Reading an antibody interface on a bacterial ABM domain

An asparagine stands out from a helical stretch of our target, a bacterial ABM domain-containing protein, offering an amide that can both donate and accept hydrogen bonds. The site around it includes glutamates, glutamines and a patch of methionines and leucines.

The target sequence is: MYVTELLSWQAKDKVTDQAMVLAVEAMLDDLRSLPGFLFQNLSKDSQDNWVEVYFWRTAEDAHQSNERMANKASLQQLMQLIKPESLKMEVMTPLQDSGFFLKNNISL

The binder is an antibody Fv, and it starts as: VH: QVQLVQSGAEVKKPGASVKVSCKASGYTFTNSAMNWVRQATGQGLEWMGWMLINVDVPGYAQKFQGRVTMTRNTSISTAYMELSSLRSEDTAVYYCARQDVDSDSDNNPALDVWGQGTTVTVSS VL: QSVLTQPPSVSAAPGQKVTISCSGSSSNIAYFYVYWYQQLPGTAPKLLIYSNNKRPSGIPDRFSGSKSGTSATLGITGLQTGDEADYYCGTLDIQEGLGMVFGGGTKLTVL

Co-folded model of the target and the binder:
């Protein structure tokens, strides 16, 4: 069963939306090379919180990604834009979905 | 044999700065992050930050942001930590510790090799 | 205050078993691997356990690690007087910018 990883954070003062989007985009090549990577997106809510959603094939893939990304220059550059104390992370097991991966022939 | 050799003990007055060096040998210096960890007498370990050697990118613990600078010189395989505006609370042993990077396995930020430590004493 | 909580001390007789706990949170232990370091008196720390439960070369199998939820445990069996040391757990912490955090340390006395 795949897992959902949710991160949220607040930007440091004077960080523009474009700078945040570009910094997150700079991670995509590193992320796509990781075992079990399925999906990533970035959103911003109406209270200026940034929210990033990942899907990973397994909980172990999600946990290993945290370790493997920690030393990537792309992630470290992103971290310089973030208020560190605002970061939250949660990995969750889905209880229901709409069948997106099956309908798109993505084997889990 | 992987080895980290640090500079010698320092005695400083409050308000001064100290710069500790850490010379690496026995491995490819640029395939690592150098971490700095300090320990006051009778106290636990306190992470200060790291330097991603190959890209010259530091990351500092929030407590030391604005007072610490971490650098490296790849031509002599040496990392440096400089702490400014010293106070008596900064009296501690300062360690460098290697973190291997760019492993594709289930590798991780283990601090697998430590320097011998550098004692910094801050007193009037 | 340590982000990771360890008991300040533990003790047992030679040949016995002890465990050392490390309590964290969802910002660290729940989603990041746990490492253990041994610090013998007057020496630098030494990596004892990595990736929750793996031993570096040269570390005997009487040292073991485990993790459940937001807590980790170091186990030591067949205690020897040479095991008297301070033991630290460590992990990455998302709220420290993926920097490292350590427990406050546990002093092991072998009586």
């Amino acid at each position: 069963m795949y897992v959902t990883e949710l991160l949220s954070w607040q930007a440091k003062d004077k960080v523009t939306d474009q700078a945040m989007v570009l910094a997150v985009e700079a991670m995509l090549d590193d992320l796509r090379s990781l075992p079990g990577f399925l999906f990533q997106n970035l959103s911003k809510d109406s209270q200026d919180n940034w929210v990033e959603v990942y899907f990973w094939r397994t909980a172990e893939d999600a946990h290993q990604s945290n370790e493997r990304m920690a030393n990537k220059a792309s992630l470290q550059q992103l971290m310089q834009l973030i208020k560190p104390e605002s970061l939250k992370m949660e990995v969750m097991t889905p209880l229901q979905d709409s069948g997106f991966f099956l309908k798109n022939n993505i084997s889990l | 044999q992987v080895q980290l050799v640090q500079s010698g003990a320092e005695v400083k007055k409050p308000g001064a700065s100290v710069k500790v060096s850490c010379k690496a040998s026995g491995y490819t210096f640029t395939n690592s992050a150098m971490n700095w960890v300090r320990q006051a007498t009778g106290q636990g370990l306190e992470w200060m930050g790291w330097m991603l050697i190959n890209v010259d990118v530091p990351g500092y613990a929030q407590k030391f942001q604005g007072r610490v600078t971490m650098t490296r010189n790849t031509s002599i395989s040496t990392a440096y930590m400089e702490l400014s505006s010293l106070r008596s609370e900064d009296t501690a042993v300062y360690y460098c510790a290697r973190q291997d990077v760019d492993s594709d396995s289930d590798n991780n930020p283990a601090l697998d090799v430590w320097g011998q430590g550098t004692t910094v004493t801050v007193s009037s | 205050q340590s982000v990771l909580t360890q008991p300040p001390s533990v003790s047992a007789a030679p040949g016995q078993k002890v465990t050392i706990s490390c309590s964290g949170s969802s910002s660290n232990i729940a989603y990041f691997y746990v490492y253990w370091y041994q610090q013998l008196p007057g020496t630098a720390p030494k990596l004892l356990i990595y990736s929750n439960n793996k031993r570096p070369s040269g570390i005997p199998d009487r040292f073991s690690g485990s993790k459940s939820g937001t807590s980790a445990t170091l186990g030591i069996t067949g205690l020897q007087t040479g095991d008297e040391a301070d033991y630290y757990c460590g992990t990455l912490d998302i709220q420290e910018g993926l920097g490292m955090v350590f427990g406050g340390g546990t002093k092991l006395t072998v009586l």

Every structure and binding outcome here is a computed prediction, and none has been measured in an experiment. Binder residues carry HC for the heavy chain or LC for the light chain, while residues without a prefix belong to the target. Numbering is sequential along each chain and follows no antibody scheme.

At the start, HC Q99 hydrogen-bonds to that asparagine, N71, and HC W50 rests on Q76. LC Y31, LC F32 and LC Y33 span the helix bearing E60, N66 and E67 and the strand from M89 to V91. Each variant is compared with the baseline, the best design so far.

Does LC Y33H/G97Y give better predicted affinity than the baseline? No, poorer. In the baseline, LC Y33 hydrogen-bonds to E60 and lies against E67, while LC G97 only grazes Q76, M79 and P84. The variant cannot be placed reliably, so we cannot tell whether the smaller ring or the added bulk is responsible. The baseline stays.

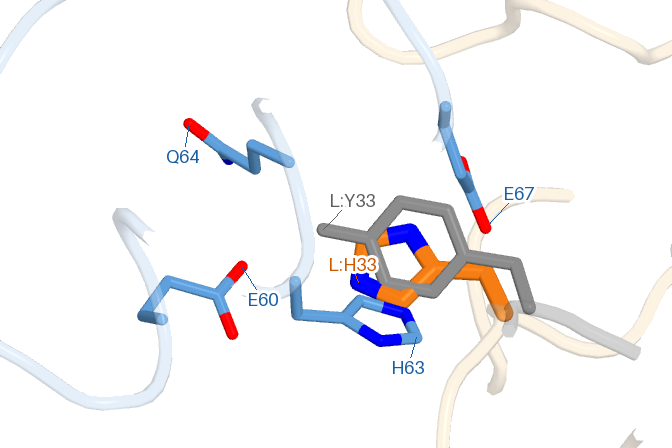
LC Y33H is shown near E60, H63, Q64 and E67, with the old side chain gray, the new one orange and target residues blue. Here and below, any dashes link polar atoms that lie close in one sampled model; the text follows the consensus of the predictions, so the two can differ.

Would HC L52I with LC L92V be a stronger or a weaker candidate for binding? Weaker, the prediction suggests. HC L52 lightly touches N71 and Q76, as LC L92 does E67 and A70. Both replacements branch closer to the backbone, which may fit less well, but there is no dependable pose to check. Neither swap is kept.

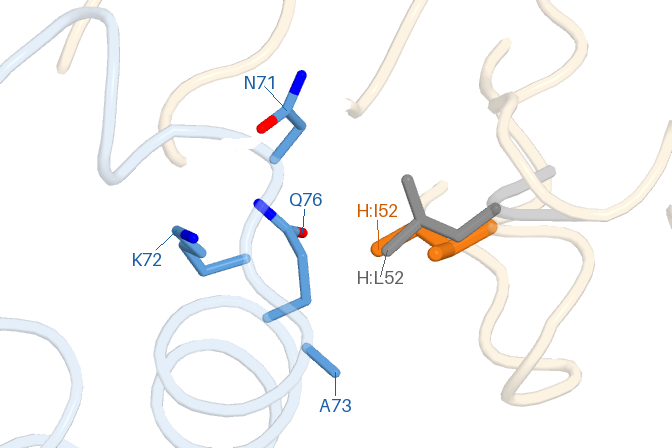
HC L52I is shown with N71, K72, A73 and Q76.

Does HC N108G with LC G97L weaken the interaction? No, the modelled interaction tightens. HC position 108 only brushes E67 before and after, but LC L97 now nestles against M79 and L87, where glycine offered no side chain. Covering this greasy patch plausibly outweighs the lost hydrogen bond from LC Q95 to the L87 backbone, although the swaps are not tested separately. Both enter the baseline.

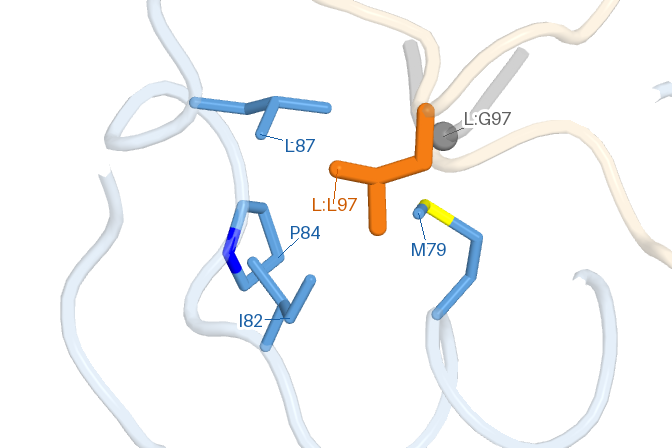
LC G97L is shown with M79, I82, P84 and L87.

Does LC Y35E/L97N impair binding? Yes, predicted binding suffers greatly. LC Y35 hydrogen-bonds to E67, so a glutamate there may be repelled, and asparagine is a polar substitute for the leucine on M79 and L87. With no trustworthy pose, both explanations remain inferences. The baseline holds.

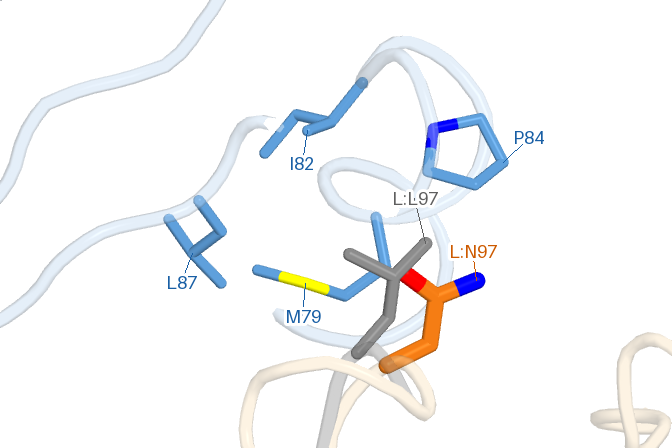
LC L97N is laid onto the earlier pose beside M79, I82, P84 and L87.

Is HC G59S/P109A predicted to bind more strongly? No, it appears comparable. HC S59 turns a faint contact with Q76 into a hydrogen bond, while HC A109 gives up most of the proline's contact with E67. Gain and loss may cancel, and neither swap is carried forward.

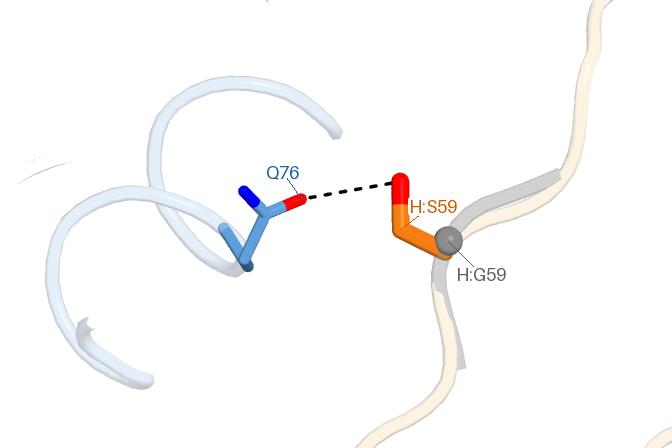
HC G59S is shown with Q76.

What affinity change is expected for HC L52F/V57L? A large increase. HC F52 lies on N71 and Q76 as the leucine did, but with a broad, flat ring. HC L57 settles onto Q76 and Q77, which the shorter valine scarcely reached. Backbone hydrogen bonds also appear from HC P58 to Q80 and from HC D100 and HC G108 to N71, suggesting that the pair seats the heavy chain more snugly. This becomes the baseline.

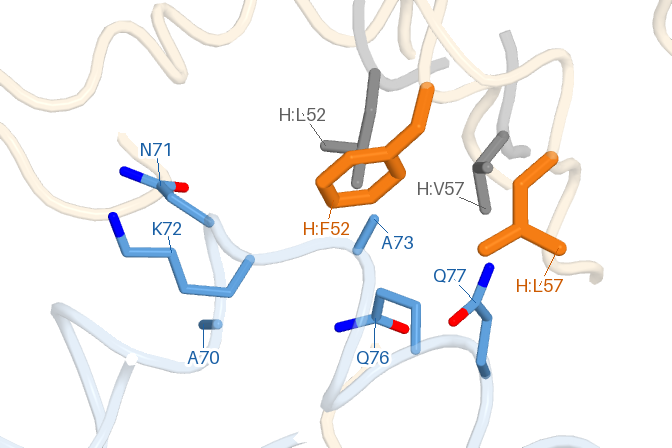
HC L52F/V57L is shown with A70, N71, K72, A73, Q76 and Q77.

Does LC F32H/L92V improve on the baseline's affinity? No, predicted affinity is far poorer. LC F32 covers N66 and M89, whereas the histidine sits on A70 in a shifted pose that also separates HC F52 from N71. LC position 92 makes only glancing contact either way. The phenylalanine may help hold the binder in register, and we keep the baseline.

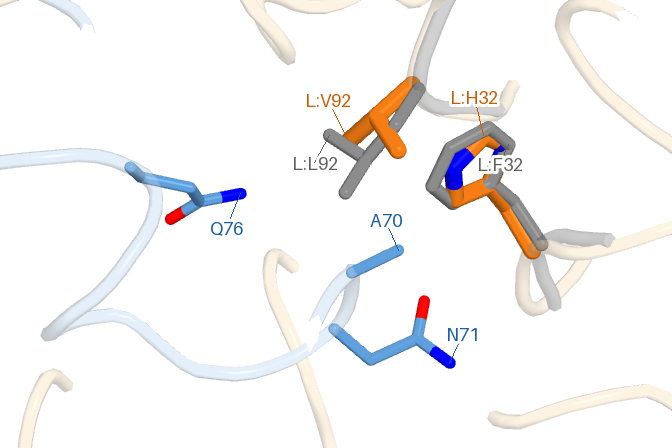
LC F32H/L92V is shown with A70, N71 and Q76, the old binder laid onto the new pose.

Would HC Q99R with LC Y33S make a stronger or a weaker candidate? Weaker, by prediction. HC R99 keeps the hydrogen bond to N71 and also reaches the A70 backbone. LC S33 hydrogen-bonds to E67 but loses the tyrosine's link to E60 and its packing across H63, Q64 and E67. The missing ring is a plausible cost, and the pair is dropped.

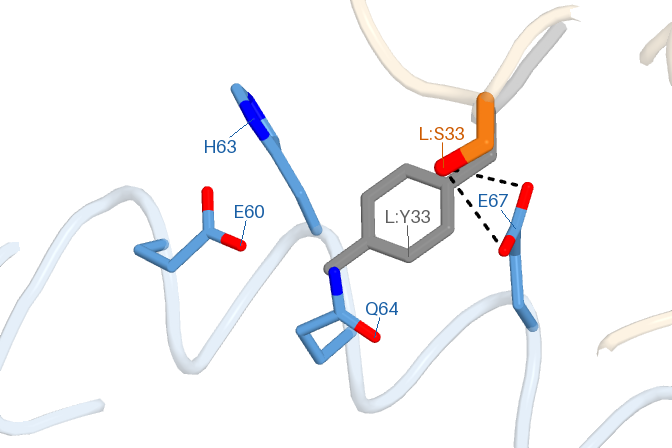
LC Y33S is shown with E60, H63, Q64 and E67.

Does HC D106S with LC L92D weaken the interaction? Yes, the computed interaction weakens sharply. HC D106 only skims Q64 and R68, and LC L92 skims N66, E67 and A70. An aspartate near E67 could bring like charges together, but the variant's pose is too uncertain to confirm this. The baseline is unchanged.

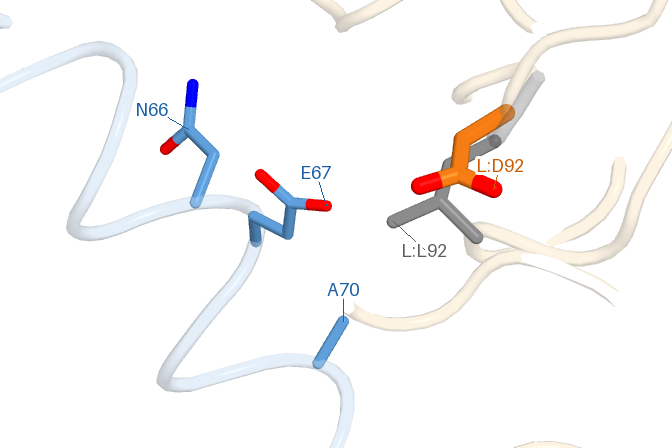
LC L92D is shown with N66, E67 and A70.

Does HC P58Q with LC F32Y impair binding? Yes, predicted binding is severely impaired. Yet HC Q58 retains the backbone hydrogen bond to Q80, and LC Y32 still covers N66 and M89. Elsewhere HC W50 loses a hydrogen bond to Q76 while other contacts form, so the contacts do not explain a drop this large. Both swaps are left behind.

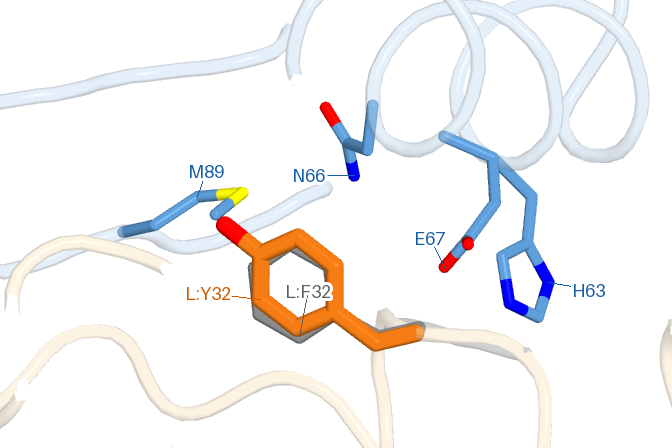
LC F32Y is shown with H63, N66, E67 and M89.

Is HC W50S with LC A30R predicted to bind more strongly? Yes, it appears so. HC S50 hydrogen-bonds to Q76 as the tryptophan did, without the ring's packing, and LC position 30 remains at the fringe of H63. HC F52 now extends over K72 and A73, and HC L57 reaches A73. Removing bulk may let these neighbours settle, though the arginine could also contribute. Both swaps join the baseline.

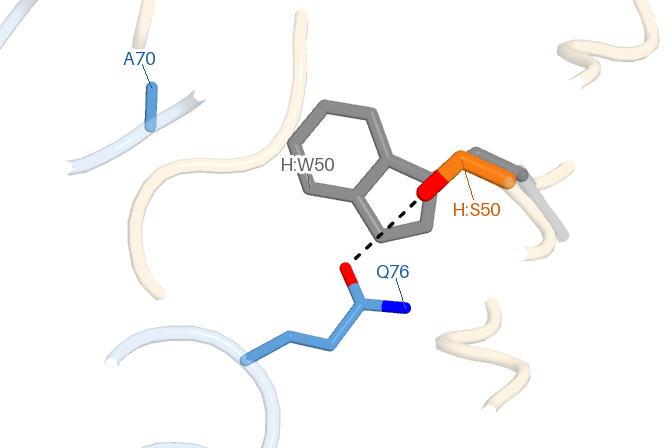
HC W50S is shown with A70 and Q76.

What affinity change is expected for LC Y31H/Y33F? None to speak of. LC H31 lets go of V91 but stays on M89 and E90, hydrogen-bonding to the M89 backbone instead. LC F33 loses E60 while remaining against H63, Q64 and E67, which suggests that the ring matters more there than the hydroxyl. The baseline keeps its tyrosines.

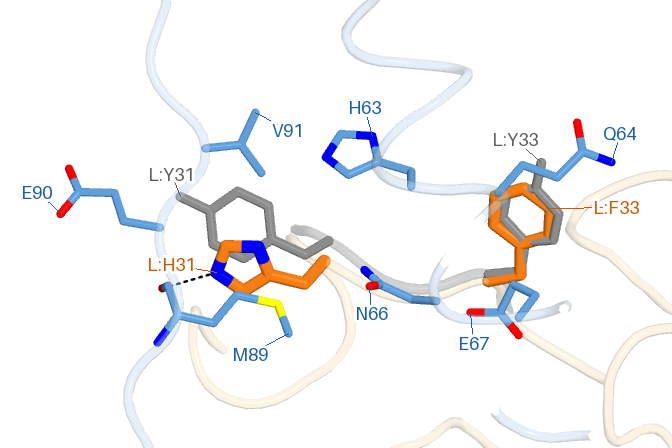
LC Y31H/Y33F is shown with H63, Q64, N66, E67, M89, E90 and V91.

Does HC P58F with LC Y33Q give better predicted affinity? No, poorer. The backbone of HC F58 still bonds to Q80 and adds Q76, but HC S50 and HC L57 lose their hydrogen bonds to Q76. LC Q33 touches only E67, a fraction of the surface the tyrosine covered. Either change could be costly, and neither is kept.

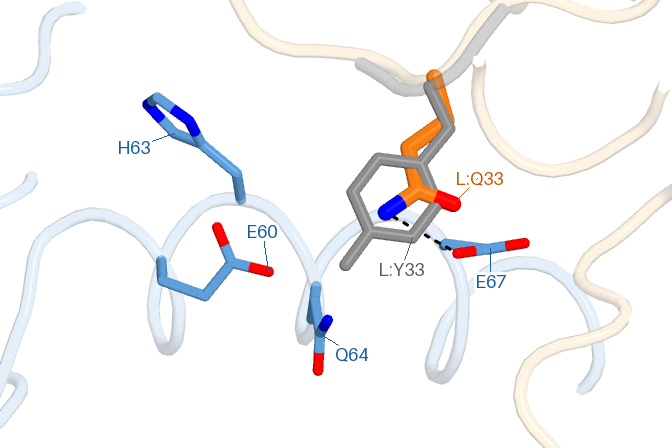
LC Y33Q is shown with E60, H63, Q64 and E67.

Would HC L57Y with LC L97F be a stronger or a weaker candidate? Far weaker, as modelled. HC position 57 leaves A73, Q76 and Q77 for V15 and L81, and LC position 97 leaves M79, I82 and L87 for P84. One or both rings may be too large for the places the leucines occupy. The leucines stay.

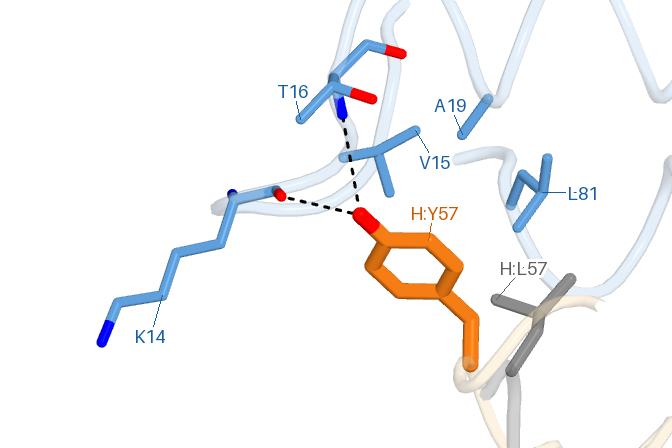
HC L57Y is shown with K14, V15, T16, A19 and L81, the old binder laid onto the new pose.

Does LC L97D/L98M weaken the interaction? Yes, the predicted loss is large. The binder adopts a different pose, with LC D97 abandoning M79, I82 and L87 to form a salt bridge with K12. LC M98 keeps the leucine's contact with L75 and adds Q76 and M79. These new contacts apparently cannot make up for a charge that suits the hydrophobic patch poorly. The baseline stands.

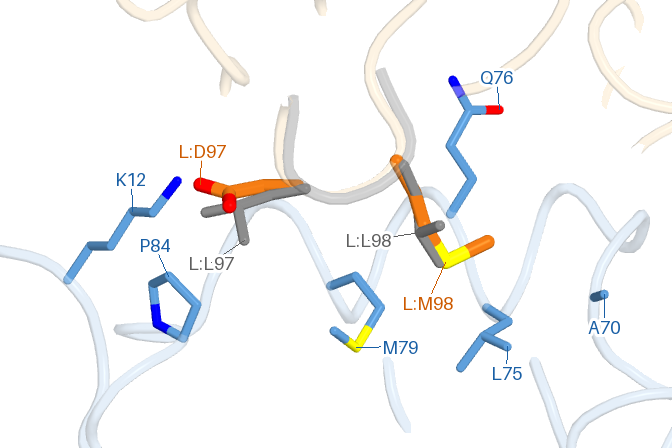
LC L97D/L98M is shown with K12, L75, Q76, M79 and P84, the old binder laid onto the new pose.

Does HC F52Q/Q99F impair binding? Yes, computed binding falls steeply. HC Q52 touches N71 and bonds to its backbone, but no longer covers K72, A73 or Q76. HC F99 rests on N71 without the glutamine's hydrogen bonds to that residue and the A70 backbone. Ring and amide evidently cannot trade places, so the variant is set aside.

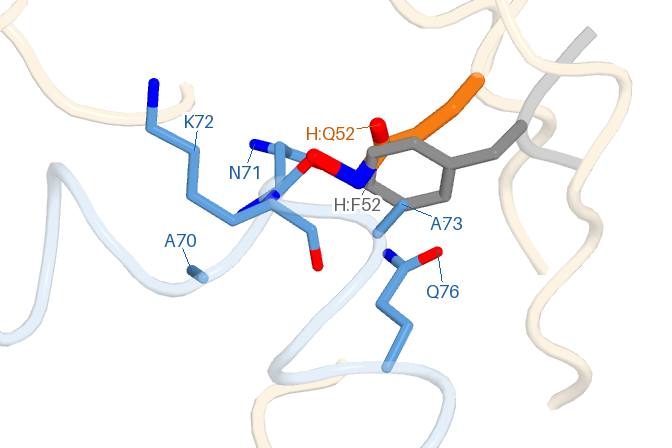
HC F52Q is shown with A70, N71, K72, A73 and Q76.

Is LC Y35H/L92I predicted to bind more strongly? No, it appears to bind more weakly. LC Y35 hydrogen-bonds to E67, whereas the shorter histidine finds no lasting contact. LC L92 now presses on A70, which the isoleucine hardly meets. Reach and shape may both matter, and neither swap is adopted.

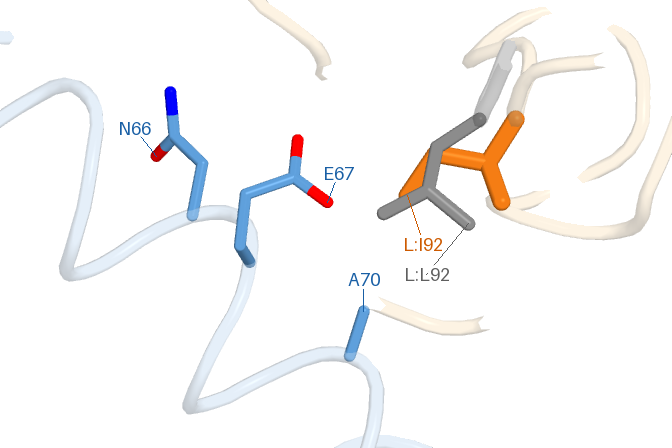
LC L92I is shown with N66, E67 and A70.

The best design overall carries HC W50S/L52F/V57L/N108G and LC A30R/G97L. It is predicted to bind far better than the start, and its interface is modelled with confidence.

Its sequence is: VH: QVQLVQSGAEVKKPGASVKVSCKASGYTFTNSAMNWVRQATGQGLEWMGSMFINVDLPGYAQKFQGRVTMTRNTSISTAYMELSSLRSEDTAVYYCARQDVDSDSDNGPALDVWGQGTTVTVSS VL: QSVLTQPPSVSAAPGQKVTISCSGSSSNIRYFYVYWYQQLPGTAPKLLIYSNNKRPSGIPDRFSGSKSGTSATLGITGLQTGDEADYYCGTLDIQELLGMVFGGGTKLTVL

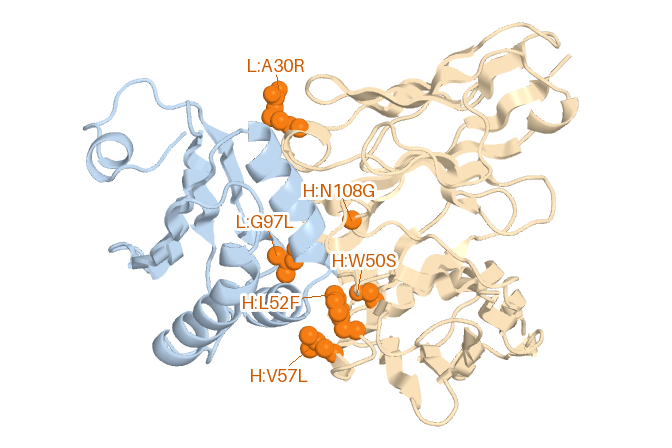
The whole final complex is shown with the target pale blue, the binder pale orange and the side chains that differ from the start as orange spheres.

So what does this target want? Because the swaps come in pairs, each preference is an inference. Along the stretch from A70 to Q80, the predictions favor a hydrogen-bonding glutamine at HC 99 facing N71, a phenylalanine at HC 52, a leucine at HC 57 and a small polar residue at HC 50 facing Q76. On the patch of M79, I82 and L87, they favor a medium aliphatic side chain, leucine, at LC 97. Around E67 they favor tyrosine or phenylalanine at LC 33, tyrosine at LC 35 and leucine at LC 92, with phenylalanine at LC 32 bridging N66 and M89 and a hydrogen-bonding ring at LC 31 along the strand.

The predictions disfavor variants with polar, charged or aromatic residues at LC 97, acidic residues near E67, or small or flexible polar replacements for the ring at LC 33. They also counsel against a bulky ring at HC 57, replacing HC P58, and branching close to the backbone at HC 52 or LC 92.